Biochemist: How can a small protein grip a site where backbone groups, greasy side chains and charges lie side by side, all otherwise in water? The target is the colanic acid biosynthesis acetyltransferase WcaF from Enterobacteriaceae, and the design is an 80-residue minibinder.

Target sequence: MQSQHFTINATPIVIGEKCWLATDVFVAPGVTIGNGTVVGARSSVFKSLPANVVCRGNPAVVIRERVETE

Starting binder: MSPEEIADEFRNALENRDRNALRRLMIAPSPEDIDRLIARAAEGPHYYEAIPMRDGYLLLMARDEKSGPPGARAYLLVRR

Predicted starting complex, target first:
């Protein structure tokens, strides 16, 4: 599966495969969220996030690495 | 239903302040989530786009470029 792309304000936002974004998450223009990353509710993502991490907050920060079960 | 149809339903629910419709569309929203969403939608014009995801739809609500900070807010919507 390929990453999903969309353009907001002429600047792309890229959300990787298998990500989980909870409700009311802000994503700034030009941000890429790496594959498998989890973003907690009401977080604000101003910088690109690496793959396979759990993030939350305003500004969103990496809390820990995500542990895959499969 | 198509992503365009879901985005239109979400937009209409917000414009009409239809809390029941929002509860049906969103995954487990709190009353505060709905209140905040309605208030944000009322701040000015927005663009809406729904993206099908494995676990449902990711609804993006983006501000008009002229009306505030650029970026999008993401909301999880149900998949039928």
């Amino acid at each position: 599966m390929q990453s999903q792309h969309f353009t907001i304000n002429a600047t792309p936002i890229v959300i990787g495969e298998k990500c989980w974004l909870a409700t009311d998450v802000f994503v700034a223009p030009g941000v890429t969220i790496g594959n498998g990353t989890v973003v907690g509710a009401r977080s604000s993502v101003f910088k690109s996030l690496p793959a396979n991490v759990v993030c939350r907050g305003n500004p969103a920060v990496v809390i820990r690495e995500r542990v895959e079960t499969e | 239903m198509s992503p365009e149809e879901i985005a239109d339903e979400f937009r209409n629910a917000l414009e009409n302040r239809d809390r029941n419709a929002l509860r049906r569309l969103m995954i487990a929203p709190s009353p505060e989530d709905i209140d905040r969403l309605i208030a944000r939608a009322a701040e000015g014009p927005h663009y809406y786009e729904a993206i099908p995801m494995r676990d449902g739809y990711l609804l993006l609500m983006a501000r008009d470029e002229k009306s505030g900070p650029p970026g999008a807010r993401a909301y999880l919507l149900v998949r039928r």

Structural biologist: The binder's third strand pairs with the target's backbone at D24, V25 and V27. All structures and outcomes here are predictions, so real binding may differ.

Biochemist: Binder Y75 lies against target D24 and hydrogen-bonds to it. What does Y75N do?

Structural biologist: Computed binding goes down, and the mutant has no reliable placement. Asparagine may be too short to replace the ring.

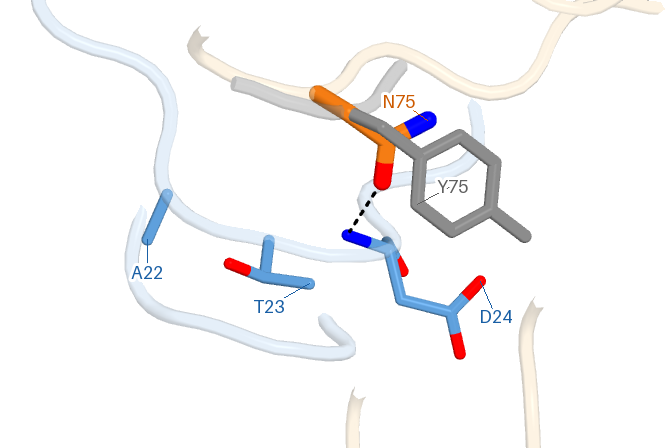
Y75N beside target A22, T23 and D24, with the old side chain gray, the new one orange and target residues blue. Each close-up shows one of several predicted models, with close polar atoms joined by dashes; the discussion ignores those that don't recur across predictions.

Biochemist: What about L60F/E65L? L60 touches target F6, and E65 target N9.

Structural biologist: The modelled interface holds level, so the parent sequence stays. F60 also reaches target I15 and L65 keeps the N9 contact, with no net benefit.

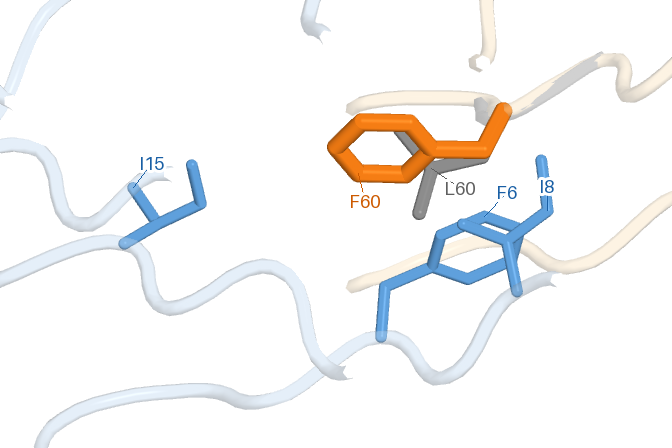
L60F near target F6, I8 and I15.

Biochemist: G56 sits in a binder loop without a lasting target contact. And G56Y?

Structural biologist: A large predicted gain makes this the parent sequence. Y56 rests on target W20 and hydrogen-bonds to the backbone of target C19. Ring and hydroxyl together probably supply a new anchor.

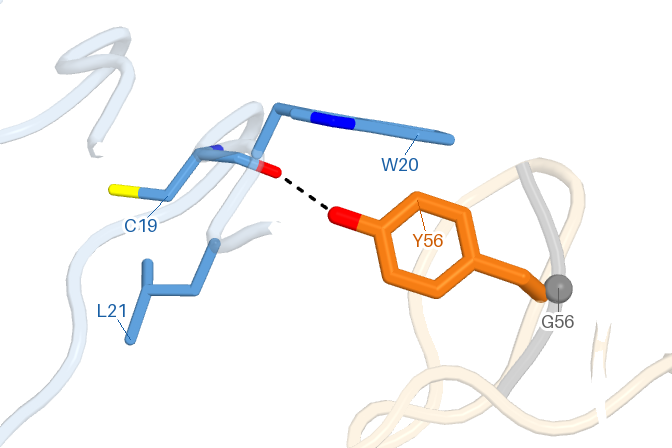
G56Y with target C19, W20 and L21.

Biochemist: A74 touches target L21 and pairs with the backbone of D24 and V25. How does A74V fare?

Structural biologist: The modelled interface deteriorates. Valine keeps the same partners, so the contacts don't explain why.

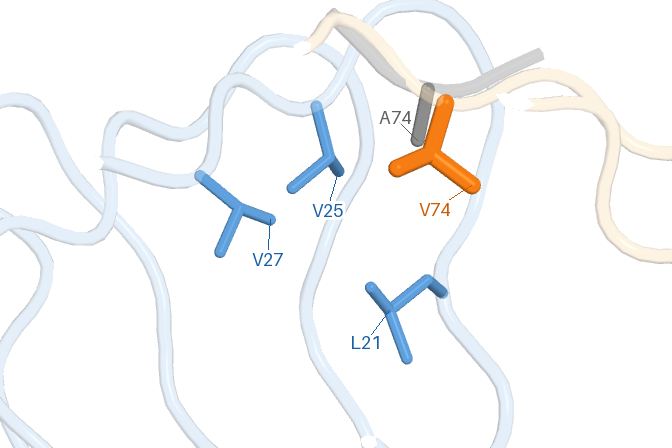
A74V near target L21, V25 and V27.

Biochemist: Take R40K/I51Y/L76Y. Helical R40 forms a salt bridge with target D24, while strand residues I51 and L76 touch target I15 and W20 to A22, respectively.

Structural biologist: Computed binding falls sharply, leaving no dependable pose. The new rings may crowd the interface, but no substitution can be singled out.

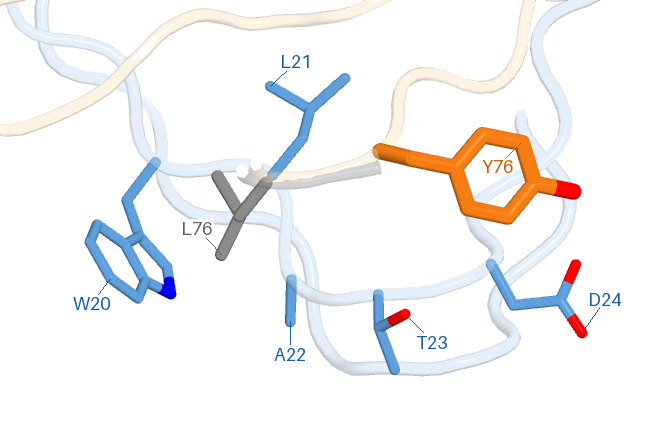
L76Y laid onto the earlier design's pose, beside target W20 to D24.

Biochemist: And A74V/Y75F/L76P, along the third strand? The old residues contact target L21, D24 and W20 to A22, in that order.

Structural biologist: The modelled interface improves, and all three enter the parent sequence. V74 adds target V25, F75 loses the hydrogen bond to target D24, and P76 covers target W20, A22 and T23. Binder I27 now meets target W20, M53 meets target C19, and Y56 bonds to target L21's backbone. Valine alone gives a predicted loss, so the gain seems to need one or both neighbouring substitutions.

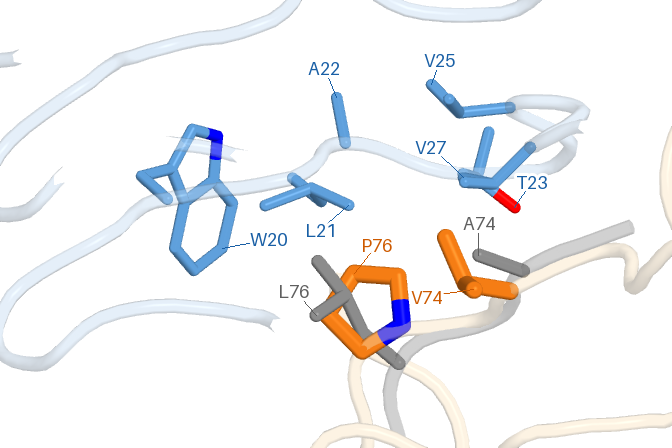
A74V/L76P with target W20 to T23, V25 and V27.

Biochemist: What of N20D/Y56G/P76Q? Binder N20, in a helix, has no regular target partner, while Y56 and P76 both touch target W20 and its neighbours.

Structural biologist: The predicted loss is large, and the binder's position becomes uncertain. Removing two rings from target W20 is a plausible cause.

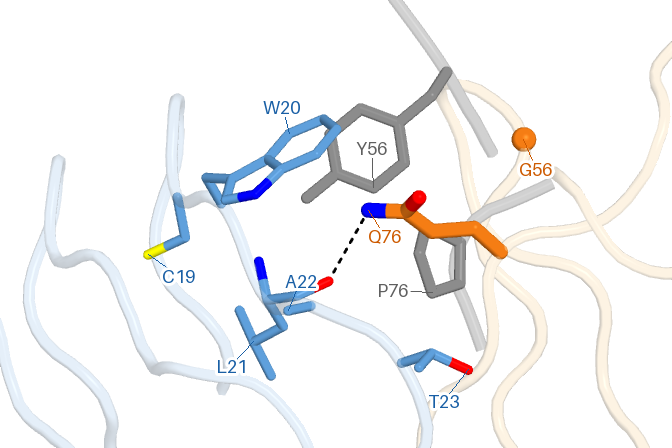
Y56G/P76Q beside target C19 to T23.

Biochemist: And P76R alone, where proline touches target W20, A22 and T23?

Structural biologist: Computed binding drops steeply. Arginine keeps only W20, and the recently added contacts of binder I27, M53 and Y56 vanish. Proline's compact, rigid ring may help seat the whole region.

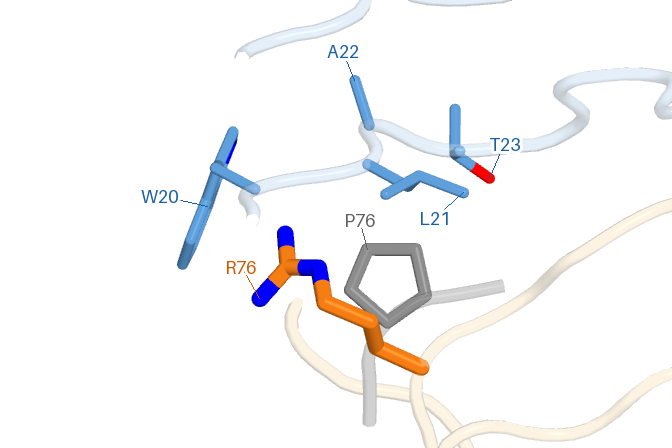
P76R beside target W20 to T23.

Biochemist: Consider Y56G/V74A/P76R. On the target, Y56 contacts C19 to L21, V74 touches L21 and V25, and P76 covers W20, A22 and T23.

Structural biologist: The modelled interface deteriorates greatly. G56 makes no lasting contact and A74 keeps only its backbone bonds, though R76 touches target W20 to A22. Several packing losses probably add up.

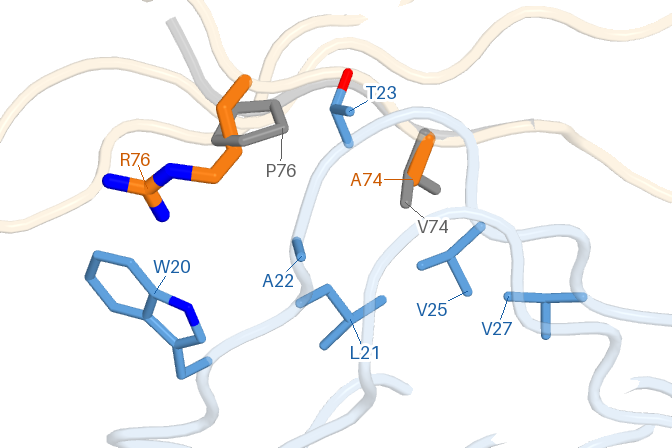
V74A/P76R with target W20 to T23, V25 and V27.

Biochemist: How about I51S/M53Y/E65N, whose old residues touch target Q4, C19 and N9, respectively?

Structural biologist: Computed binding is essentially unchanged, and the parent sequence stands. S51 hydrogen-bonds to target Q4, and Y53 to the target backbone at G16, K18 and C19. However, N65 lets go, and binder I27, Y56 and L58 each lose a contact, perhaps cancelling the benefit.

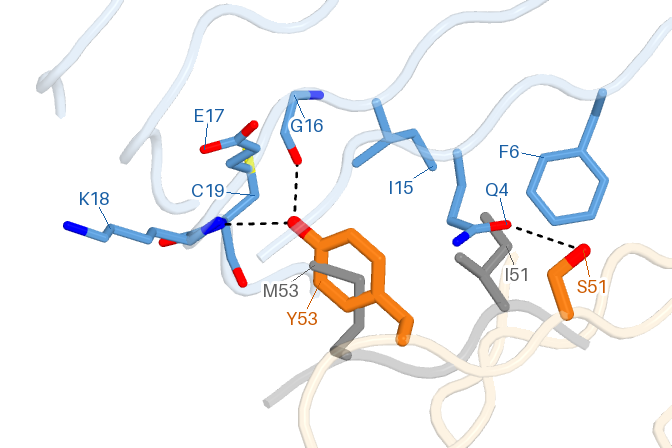
I51S/M53Y near target Q4, F6 and I15 to C19.

Biochemist: And E65Q/F75Y/P76A? E65 meets target N9, F75 target D24, and P76 target W20, A22 and T23.

Structural biologist: That brings a predicted loss. Y75 touches target T23 and D24, but Q65 disengages and A76 retains only target W20. Thinner packing at 76 may contribute.

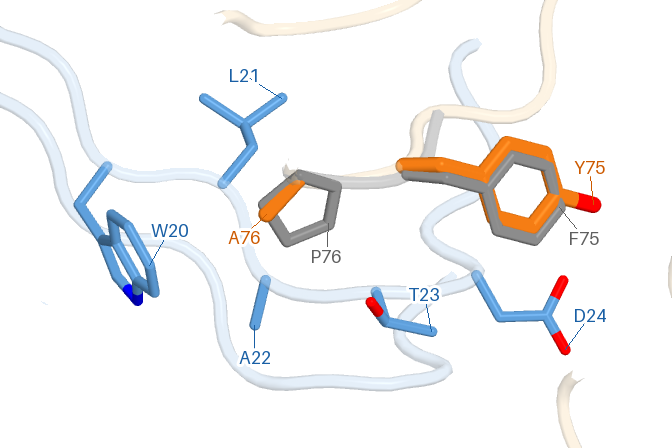
F75Y/P76A beside target W20 to D24.

Biochemist: In E49M/A62V/P76L, strand residues E49 and A62 start against target F6 and I8, and P76 on its usual patch. What happens?

Structural biologist: Computed binding goes far down. M49 leaves target F6, V62 keeps target I8, and L76 touches target W20 and L21. The same surrounding contacts disappear as with P76R, which suggests, without proving, that losing proline matters.

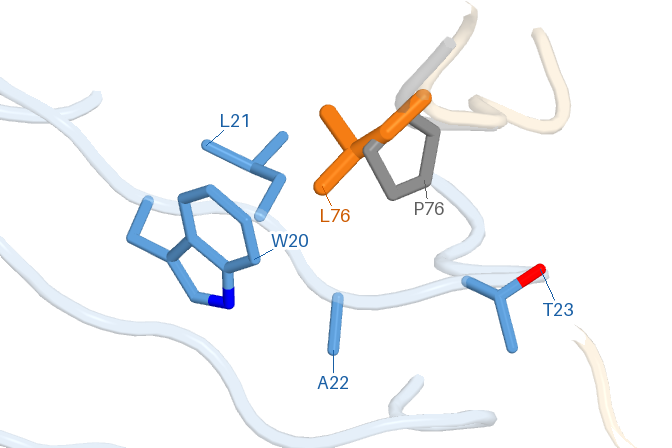
P76L beside target W20 to T23.

Biochemist: What does A72K/F75I do? A72 pairs with target V27's backbone, and F75 leans on target D24.

Structural biologist: There is a large predicted loss, and the binder shifts. K72 keeps the pairing and reaches target I13, while I75 loses contact. Either lysine's bulk or the missing ring could be responsible.

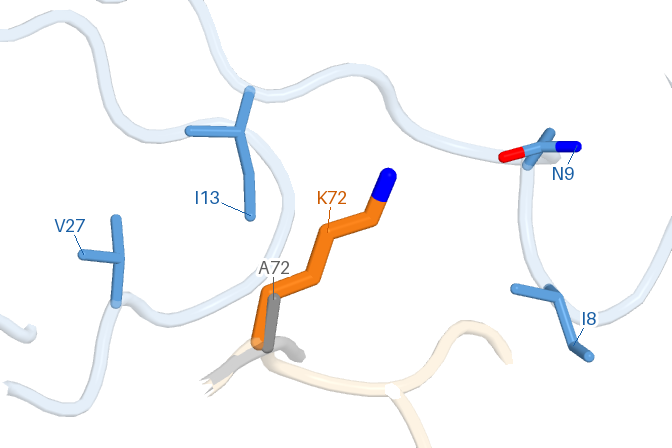
A72K near target I8, N9, I13 and V27.

Biochemist: And E49Q/F75Y, at the contacts with target F6 and D24?

Structural biologist: Computed binding goes up, and this mutant becomes the parent sequence. Q49 only grazes target F6 to I8, while Y75 regains the hydrogen bond to target D24. That bond, absent in E65Q/F75Y/P76A, may help, though neither substitution is isolated.

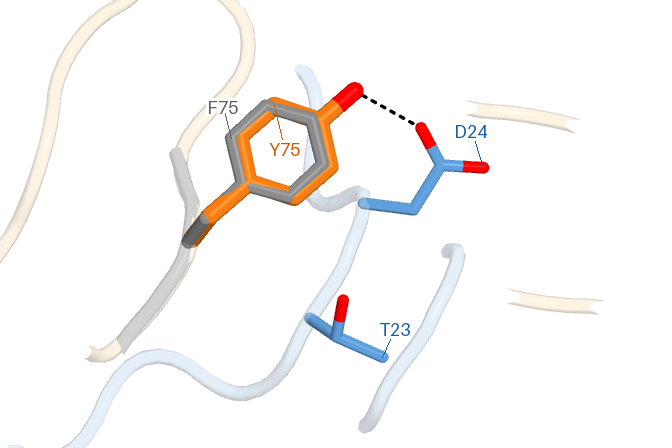
F75Y beside target T23 and D24.

Biochemist: Take R36E/G71L. Helical R36 bridges to target D24 but lies against the like-charged target R42, and loop residue G71 brushes target F26 to P29.

Structural biologist: The modelled interface deteriorates. E36 pairs with target R42 but sits near negative D24, and L71 merely skims target F26. Complementing D24 may matter more than complementing R42.

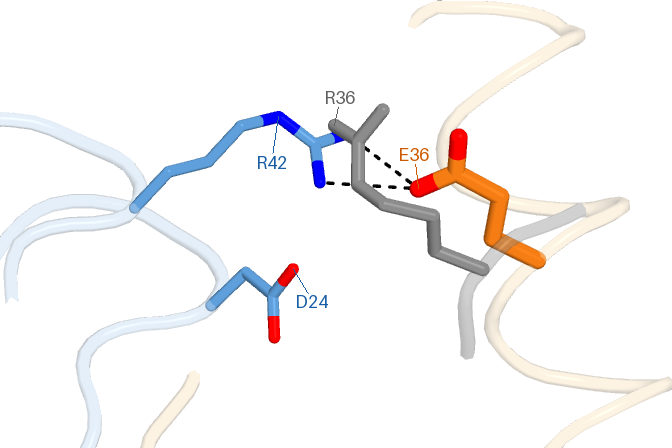
R36E with target D24 and R42.

Biochemist: What if the charges swap, as D33K/R36E? Binder D33 pairs with target R42, and R36 with target D24.

Structural biologist: A predicted loss follows. K33 bridges to target D24 but lies near R42, while E36 also neighbours D24. Each new residue meets a like charge, which probably outweighs the bridge.

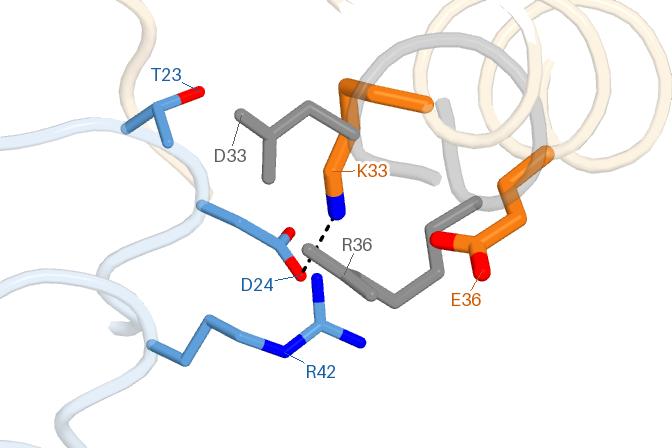
D33K/R36E with target T23, D24 and R42.

Biochemist: And R73N/P76Y? R73 bonds to target D24's side chain and backbone and rests on F26; P76 covers target W20, A22 and T23.

Structural biologist: Computed binding goes down heavily. N73 keeps only target F26. Y76 touches target W20 and bonds to L21's backbone, but binder Y56 loses target C19 and W20. Both the lost D24 bonds and the disturbed anchor could contribute.

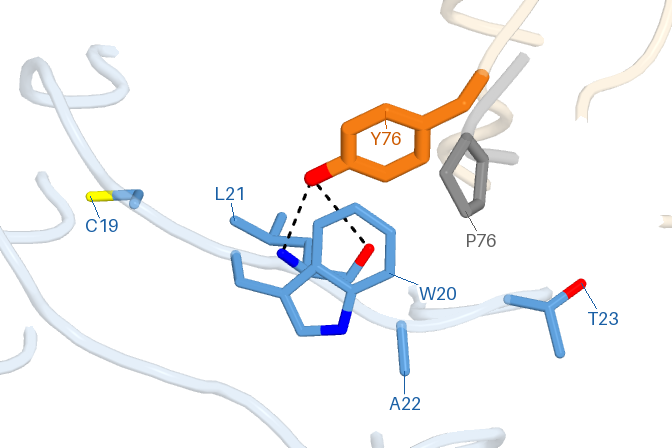
P76Y beside target C19 to T23.

Biochemist: Which design comes out best?

Structural biologist: The one carrying E49Q/G56Y/A74V/L76P, with Y75 restored, a large predicted gain over the start.

Final binder: MSPEEIADEFRNALENRDRNALRRLMIAPSPEDIDRLIARAAEGPHYYQAIPMRDYYLLLMARDEKSGPPGARVYPLVRR

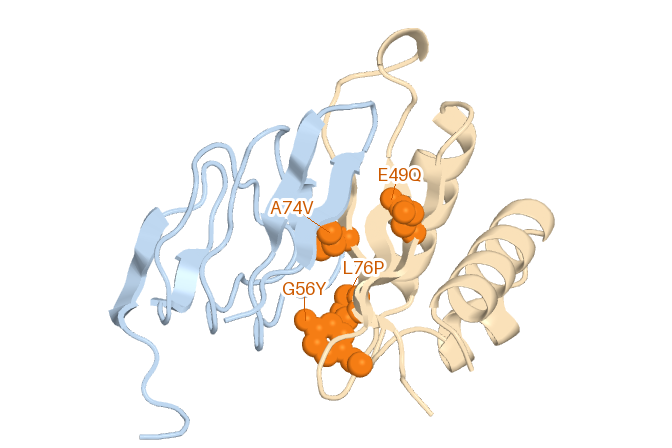
The final complex, with the target pale blue, the binder pale orange and side chains that differ from the start as orange spheres.

Biochemist: So what does this target want from a binder?

Structural biologist: The predictions favor backbone pairing through binder positions 72 and 74, with alanine at 72 and valine at 74 when proline occupies 76. Around target W20 they favor tyrosine at 56, the clearest single gain, and compact, rigid proline at 76. Target D24 appears best served by a hydrogen-bonding ring at 75 and arginines at 36, 40 and 73, and target R42 by an acid at 33, although the charge evidence comes from combined substitutions. They argue against replacing P76, removing the rings at 56 or 75, or reversing the helix charges, and they give no reward for new contacts bought by giving up existing ones.